# Shaping a minibinder against phosphoserine phosphatase 1

The binder covers a mixed surface on phosphoserine phosphatase 1 from Bacillota, where aromatic and aliphatic side chains lie beside loops bearing lysine and arginine. All structures here are computed, and every effect on binding is a judgment of a predicted interface rather than a measurement.

Target sequence: MIINLIRHGKTKGNSQKRYIGRTDEPLCEAGISELNNICYPPCDVLAVSPMKRCIMTADIIYPHMEMIICPELTEIDFGSFEGKNYIELSGNADYQKWIDSGGTLPFPGGEDLTSFKNRSIDGFMKLYSELPKNCKLSLIVHGGTIMSLMEHFSFPASSYYDNQCGNGHGFIVDFDGKNMRRTGEI

Starting binder, 67 residues: MKTRKEQKEQFLFLLKVYKSTGDDFDEFGLTEDEALDMVDELLDEGDDSNPIDIFAVFIDRVKKKKQ

Here is the predicted structure of the unmutated complex.
């Protein structure tokens, strides 16, 4: 199966380098404009995270296509860091502890990284199992979601942050049910 | 009190997180070693070893240089 892994377009919080997980922001004007400047591959099936920013991105990129909503593919909940940037979090003791851990501690009042990765993998595999294996899928999700899937499925193996992409960008992969082989960029 | 090595490790982690929160930032045009050399200079200039504050100064300098 050919899969287009697409990170949603830019929101106001993204433009300010804020942690935007469960915060349900729409795309900003610049984010909408940037999507119109990117060439997106065609797809047979369109699946999205239920977050407003993902639905809006899908409507712009693939107008008039029906969307499969994937509730398990939402972004990580950053808890008490939601809506804040690294400048505003400077001097915050919990943020310093999180930095000291190398990002391994749970977000206070938020989601732990292992639970996030597992639900992302499970949600993706549920979607995959319901689709024709020779279709082209476009999956419009979040930065953390893409990094989790690529870390788990990538062949050759890659680490979490090796799979970063900008808003509205992403990867083209060939998925065989076990391995994601990266074949292009979006 | 953090060692200089620990401060640099936290700086590199902050840089990865920064790359993940926004849409673009490869355009600094710096290798990891060049970024760490700038961090050494910033740590030599300041008496505060808070890695988040050093990171903020680093980002400001590289954005101004890119202009």
């Amino acid at each position: 199966m050919i899969i287009n892994l697409i990170r949603h377009g830019k929101t106001k919080g993204n433009s300010q380098k804020r942690y935007i997980g469960r915060t349900d922001e729409p795309l900003c004007e610049a984010g909408i404009s940037e999507l119109n400047n990117i060439c997106y591959p065609p797809c047979d099936v369109l699946a999205v995270s239920p977050m407003k920013r993902c639905i809006m991105t899908a409507d712009i990129i693939y107008p008039h296509m029906e969307m499969i909503i994937c509730p398990e593919l939402t972004e990580i909940d950053f808890g008490s860091f939601e809506g804040k940037n690294y400048i505003e979090l400077s001097g915050n003791a919990d943020y310093q502890k999180w930095i000291d851990s190398g990002g391994t501690l749970p977000f206070p009042g938020g989601e732990d990284l292992t639970s996030f990765k597992n639900r992302s993998i499970d949600g993706f595999m549920k979607l995959y199992s319901e689709l024709p294996k020779n279709c082209k899928l476009s999956l419009i999700v979040h930065g953390g979601t893409i990094m989790s899937l690529m870390e788990h499925f990538s062949f050759p193996a890659s680490s979490y942050y090796d799979n970063q992409c900008g808003n509205g960008h992403g990867f083209i992969v060939d998925f065989d049910g076990k391995n994601m082989r990266r074949t292009g960029e979006i | 009190m953090k060692t200089r090595k620990e401060q640099k490790e936290q700086f590199l982690f902050l840089l990865k997180v920064y790359k993940s929160t926004g849409d673009d930032f490869d355009e600094f045009g710096l290798t990891e070693d060049e970024a760490l050399d700038m961090v050494d200079e910033l740590l030599d200039e300041g008496d505060d070893s808070n890695p988040i504050d050093i990171f903020a100064v680093f980002i400001d300098r590289v954005k101004k240089k890119k202009q």

Substitutions are always in the binder. Each variant is built on and compared with the working design, the best one so far.

## Variant 1

What does K2->Q/K16->I do to binding?

The pair is predicted to impair it. Binder K2 forms a salt bridge with target D100, which neutral glutamine only grazes. I16 keeps the packing on target Y161 and the backbone hydrogen bond to Q164, so the lost charge pair is the likelier cause.

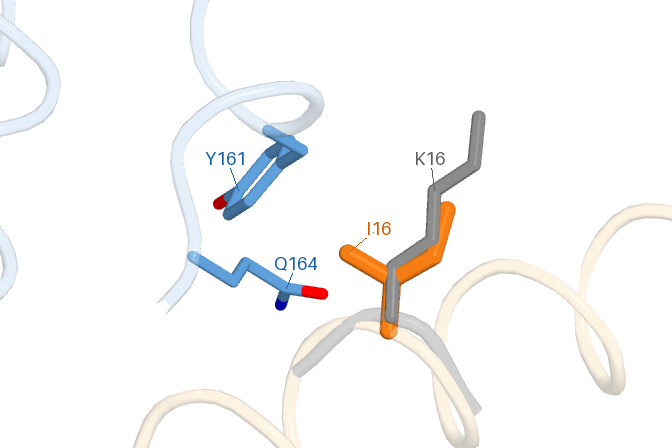
K16->I beside target Y161 and Q164, with the old side chain gray, the new one orange and target residues blue. The close-ups each come from a single predicted structure, whose polar contacts are dashed; a bond that most other predictions lack is treated as absent in the text.

## Variant 2

How does Q10->H/T21->Y fare?

This variant is expected to be a weaker binder. H10 preserves glutamine's contacts with target I99 and D100 and adds a bond to the D100 backbone. Y21 leaves target K17 for Y19 and F78. Losing K17 may matter, but neither substitution is tested alone.

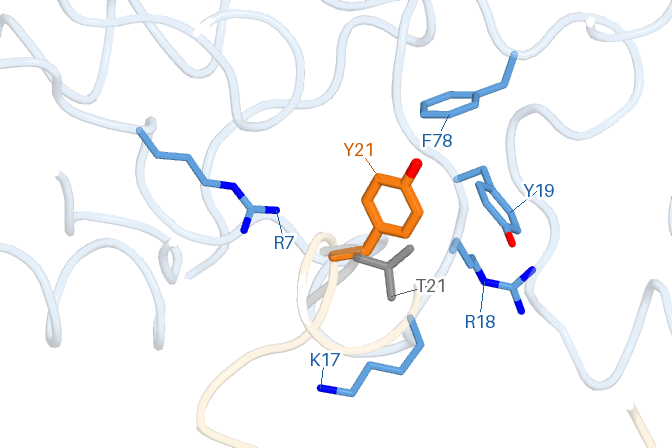
T21->Y near target K17, Y19 and F78.

## Variant 3

What follows from T21->L?

Leucine is predicted to strengthen binding, and it enters the working design. It keeps threonine's packing on target K17, adds Y19 and gains a backbone hydrogen bond to N14. Its nonpolar side chain plausibly suits the lysine's hydrocarbon stem and the tyrosine ring. Nearby, binder Y18 and D23 gain backbone hydrogen bonds to target K17 and N167, while binder S20 loses its bond to Q164.

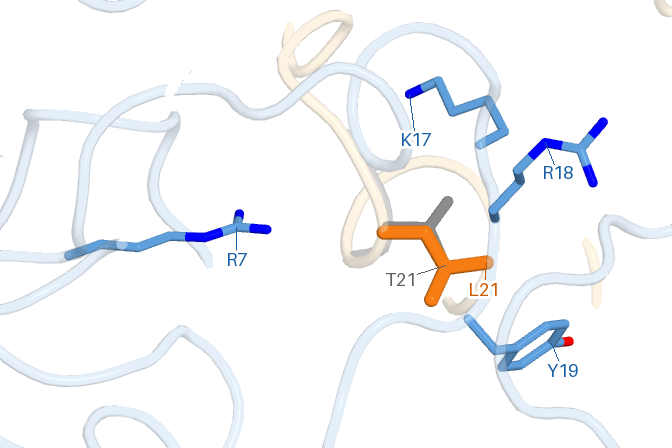
T21->L near target R7, K17, R18 and Y19.

## Variant 4

How does the complex respond to I52->P/F55->L in helix 3?

The pair is predicted to stabilize the complex and is carried forward. P52 retains isoleucine's packing on target S90, Y95 and I99 and adds Y86, which L55 touches as phenylalanine did. Binder N50 now hydrogen-bonds to target S90, and binder P51 meets I99. Proline may help organize the start of the helix, though the credit cannot be divided.

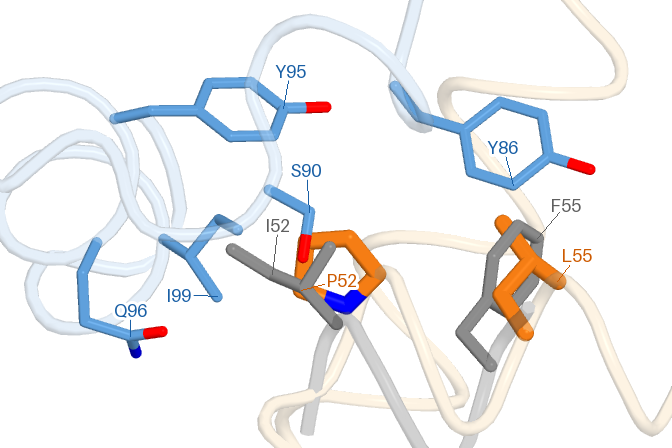
I52->P/F55->L near target Y86, S90, Y95 and I99.

## Variant 5

What happens with F25->Y/L55->K?

Binding is predicted to weaken greatly. Loop position 25 makes no steady contact with either ring. K55 abandons target Y86, instead hydrogen-bonding to Q96 and packing on I99. Binder F13 and P51 lose target I99, and binder N50 loses S90. A charge at this nonpolar contact probably shifts the binder.

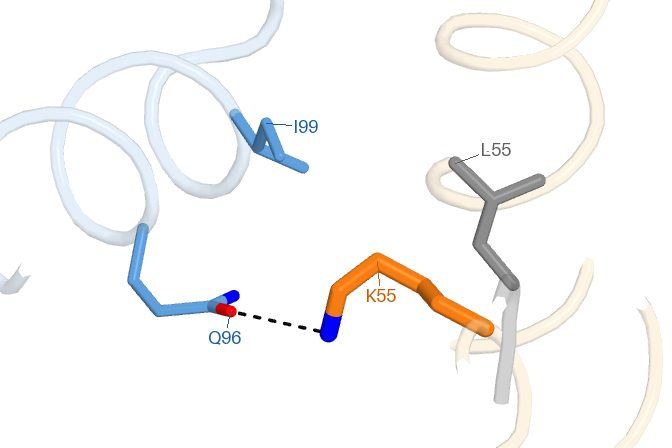
L55->K near target Q96 and I99, with the old binder laid onto the new pose.

## Variant 6

What is the effect of Q10->Y/K16->Y/D23->G?

A much weaker binder is expected, and its placement is too uncertain to read new contacts. The substitutions remove side chains that hydrogen-bond to target D100, pack on Y161 and form a salt bridge with K10, respectively. Any of them could contribute.

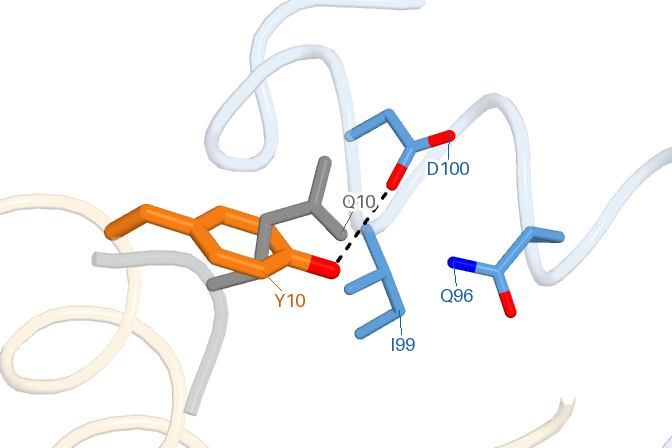
Q10->Y near target Q96, I99 and D100.

## Variant 7

How does Y18->M/L21->F/A56->V compare?

It is predicted to destabilize the complex severely. M18 keeps target Y86 but trades K17 for Y19. F21 reaches target R18 and F78 while losing K17 and the bond to N14. V56 packs on target Y86, which alanine only brushes. Binder D23 also loses its salt bridge with target K10, and binder N50 its bond to S90, suggesting that the added bulk unsettles the fit.

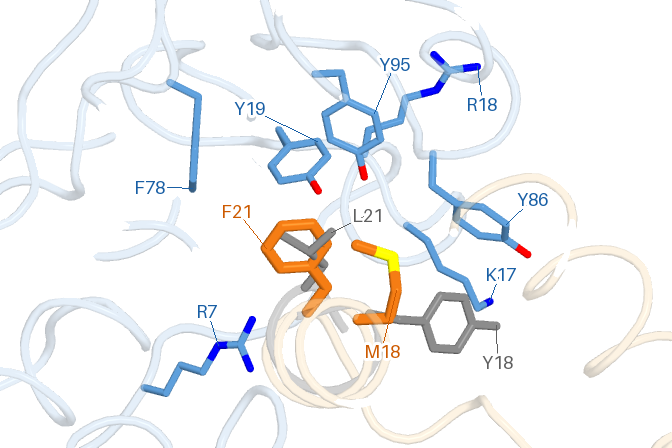
L21->F/Y18->M near target K17, R18, Y19, F78 and Y86.

## Variant 8

What does V17->A/S20->M change?

These helix 1 substitutions are predicted to impair binding. Binder V17 nests among target Y19, W98 and Y161, and alanine seems too short to fill that space. M20 keeps the backbone bond to target R7 and the packing on Y161, but exchanges Q164 for M147. The lost aromatic packing is a plausible cause.

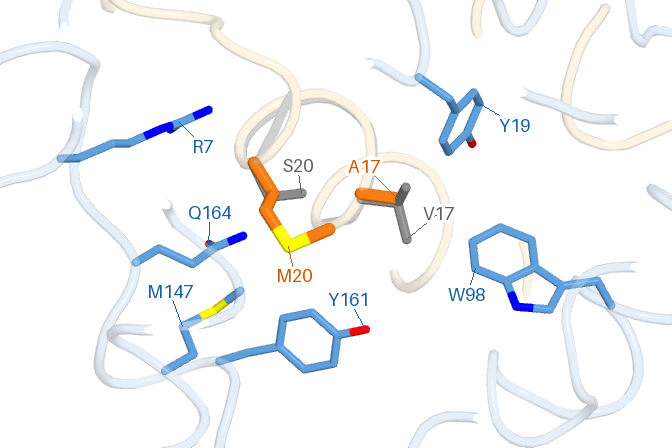
S20->M/V17->A near target Y19, W98, M147, Y161 and Q164.

## Variant 9

What does K16->R do alone?

Predicted binding is essentially unchanged, so lysine stays. Arginine, also long and positive, makes the same contacts with target Y161 and Q164. Binder I59 gains packing on target Y86 without evident benefit.

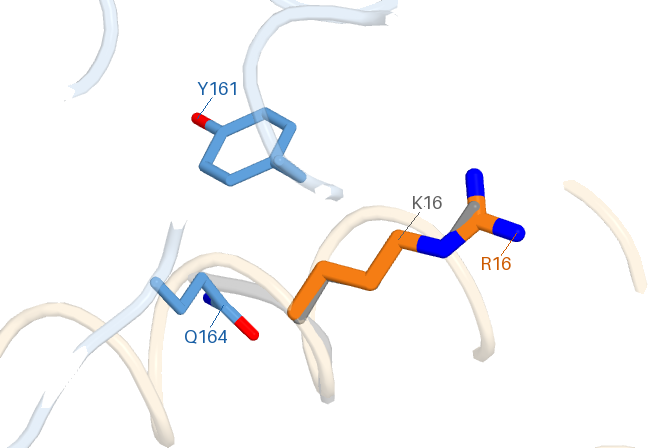
K16->R beside target Y161 and Q164.

## Variant 10

What comes of I59->V?

The variant is expected to bind about as well and is not adopted. Both helix 3 side chains merely skim target Y86, so removing one carbon probably matters little.

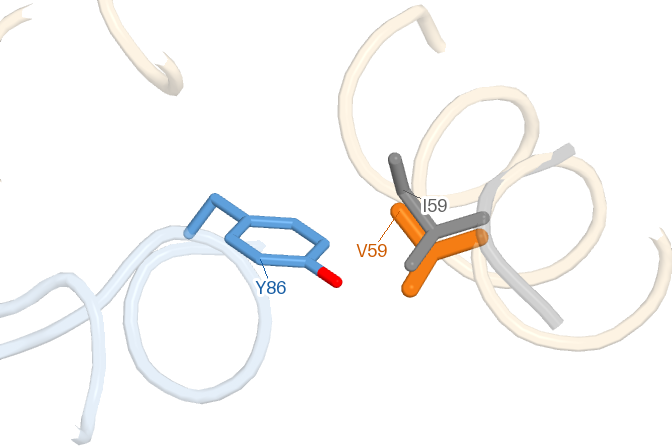
I59->V near target Y86.

## Variant 11

How does L21->W/G22->T/A56->I fare?

It is predicted to impair binding severely. W21 packs on target Y19 and F78 but loses K17 and N14. T22 meets target K17, and I56 meets Y86 and I87. Meanwhile binder N50, P51 and P52 lose target S90, I99 and Y86, respectively. All the replacements are larger, so crowding is a reasonable inference.

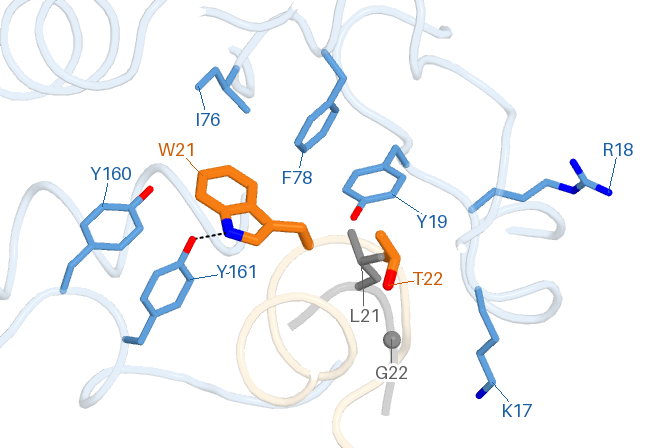
L21->W/G22->T near target K17, R18, Y19 and F78.

## Variant 12

What is the effect of T3->S?

No real change in binding is predicted, and threonine stays. Neither residue makes lasting contact with the target from this loop.

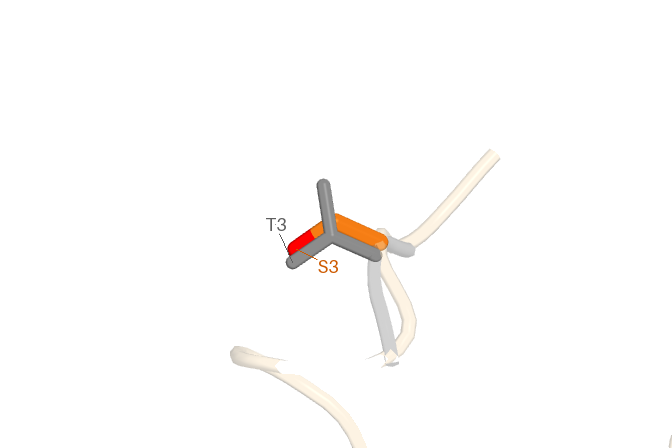
T3->S, with no target residue close enough to draw.

## Variant 13

How does D47->E affect the complex?

Its predicted stability is about the same, so aspartate stays. The substitution preserves the charge at a loop position that has no steady target partner.

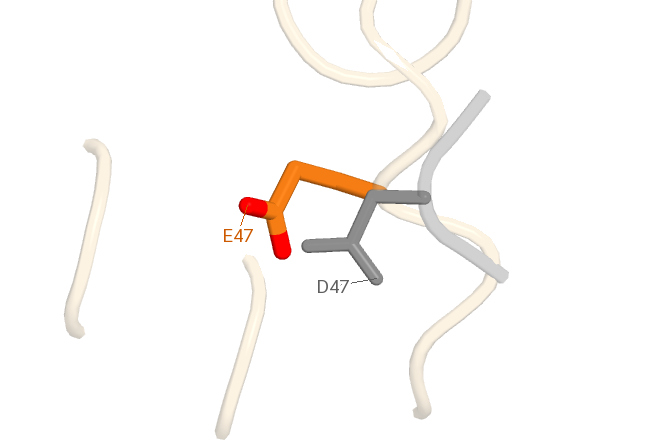
D47->E, with no target residue close enough to draw.

## Variant 14

What happens with F13->Y?

Tyrosine is predicted to weaken binding. Binder F13 lies against target W98, I99, G102 and G103, whereas Y13 loses I99 and picks up Y161. The added hydroxyl finds no evident hydrogen-bond partner and may nudge the ring out of a snug nonpolar seat.

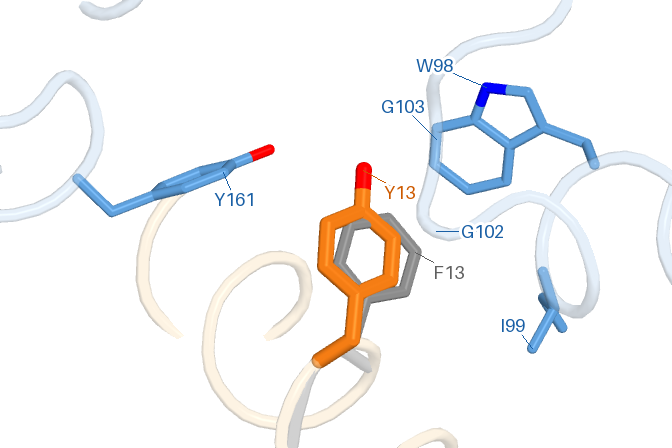
F13->Y among target W98, I99, G102, G103 and Y161.

## Variant 15

What follows from Y18->E/S20->N?

The result is expected to be a weaker binder. E18 still touches target Y86 but loses both the packing and the backbone bond with K17, and no salt bridge replaces them. N20 keeps the backbone bond to target R7 while trading Y161 and Q164 for M147. Either change could be responsible.

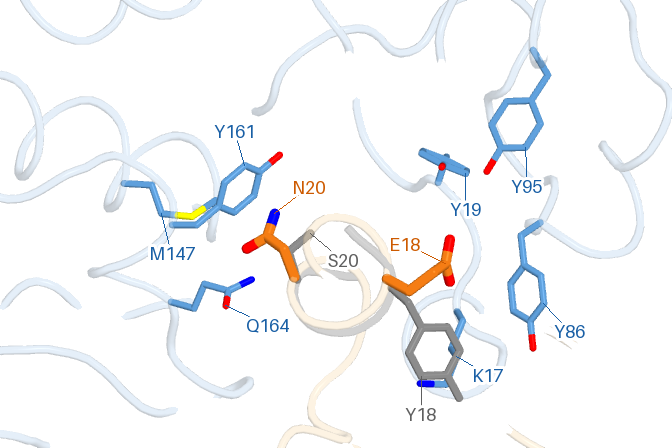
S20->N/Y18->E near target K17, Y86, M147, Y161 and Q164.

## Variant 16

How does G22->A/A56->L compare?

The complex is predicted to be destabilized. Binder G22 sits lightly against target R7, N14, K17 and N167, while alanine packs on K17 alone. L56 reaches target I87 instead of brushing Y86. The new packing does not explain the decline, though the loop may need glycine's flexibility or position 56 may lack room.

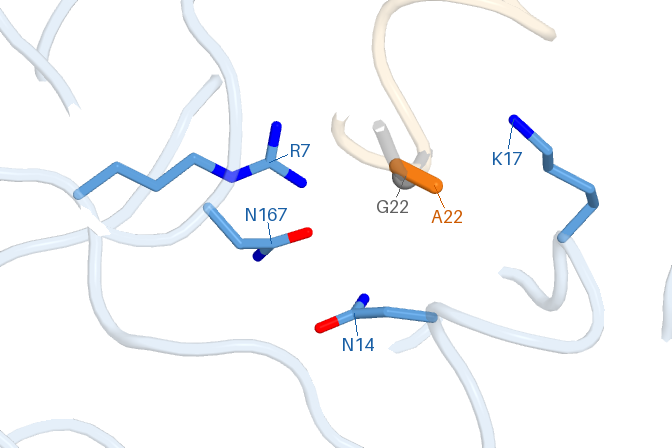
G22->A near target R7, N14, K17 and N167.

## Variant 17

What does K16->R/F25->P/I59->V do?

The combination is predicted to improve binding and becomes the working design. R16 and V59 keep their predecessors' contacts. P25 packs on target Q164 and C165, where phenylalanine has no steady contact. Binder L21 adds target R18 and F78, and binder D23 gains a salt bridge with target K17. Since the other substitutions are neutral individually, proline may be shaping the loop, but it is never tested alone.

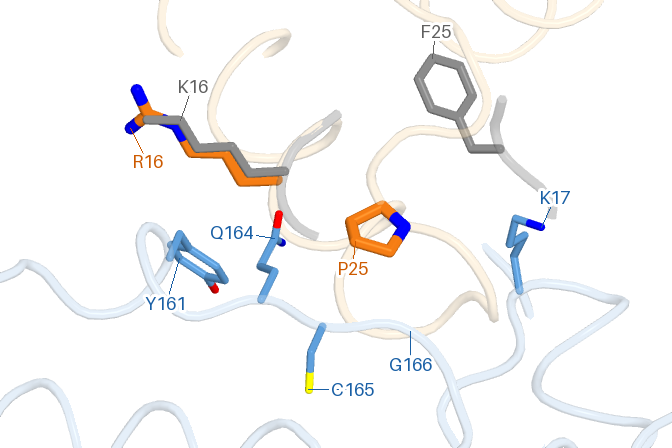
K16->R/F25->P near target K17, Y161, Q164 and C165.

## Variant 18

What comes of K19->L?

Binding is predicted to stay about level, and lysine is retained. Either side chain only grazes target Q164 from helix 1. The salt bridge between binder D23 and target K17 disappears with no clear cost.

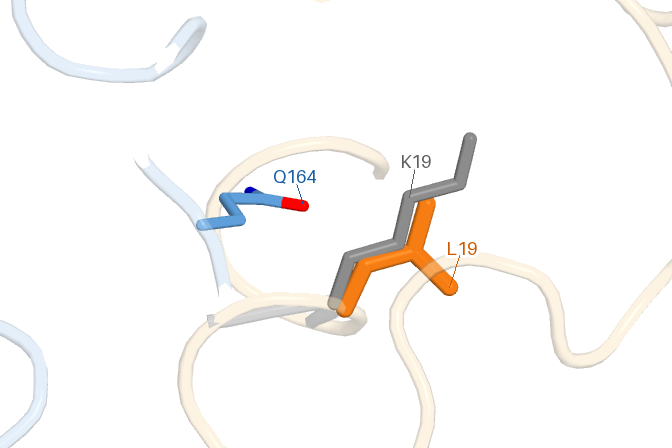
K19->L near target Q164.

## The resulting design

The best design is variant 17, which carries K16->R/T21->L/F25->P/I52->P/F55->L/I59->V. It is expected to be a much stronger binder than the starting design, and its interface is predicted with confidence.

Final binder: MKTRKEQKEQFLFLLRVYKSLGDDPDEFGLTEDEALDMVDELLDEGDDSNPPDILAVFVDRVKKKKQ

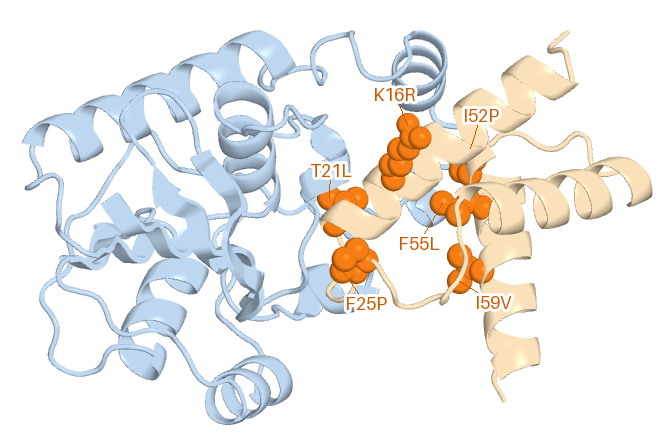
The final complex, with the target pale blue, the binder pale orange and side chains that differ from the start as orange spheres.

## What this target wants

Along helix 1, the predictions favor closely fitted nonpolar side chains: binder F13 on target W98 and I99, V17 on target Y19 and W98, and L21 on target K17, Y19 and F78. Binder Y18 spans target K17 and Y86, and either lysine or arginine serves at position 16 against target Y161.

In helix 3, they favor P52 with L55 against the patch around target Y86. In the loop after helix 1, the favored design has a flexible G22 and a compact P25, the latter against target Q164 and C165. Its polar contacts pair binder K2 and Q10 with target D100, S20 with target R7, D23 with target K10, and N50 and D53 with target S90.

The predictions disfavor tyrosine at binder position 13. They also argue against aromatic rings at 21, a positive charge at 55, shrinking 17, replacing 18 and enlarging 20, 22 or 56, although these changes appear only in combinations. Positions 3, 19, 47 and 59 tolerate the single substitutions tried, with little predicted gain or loss.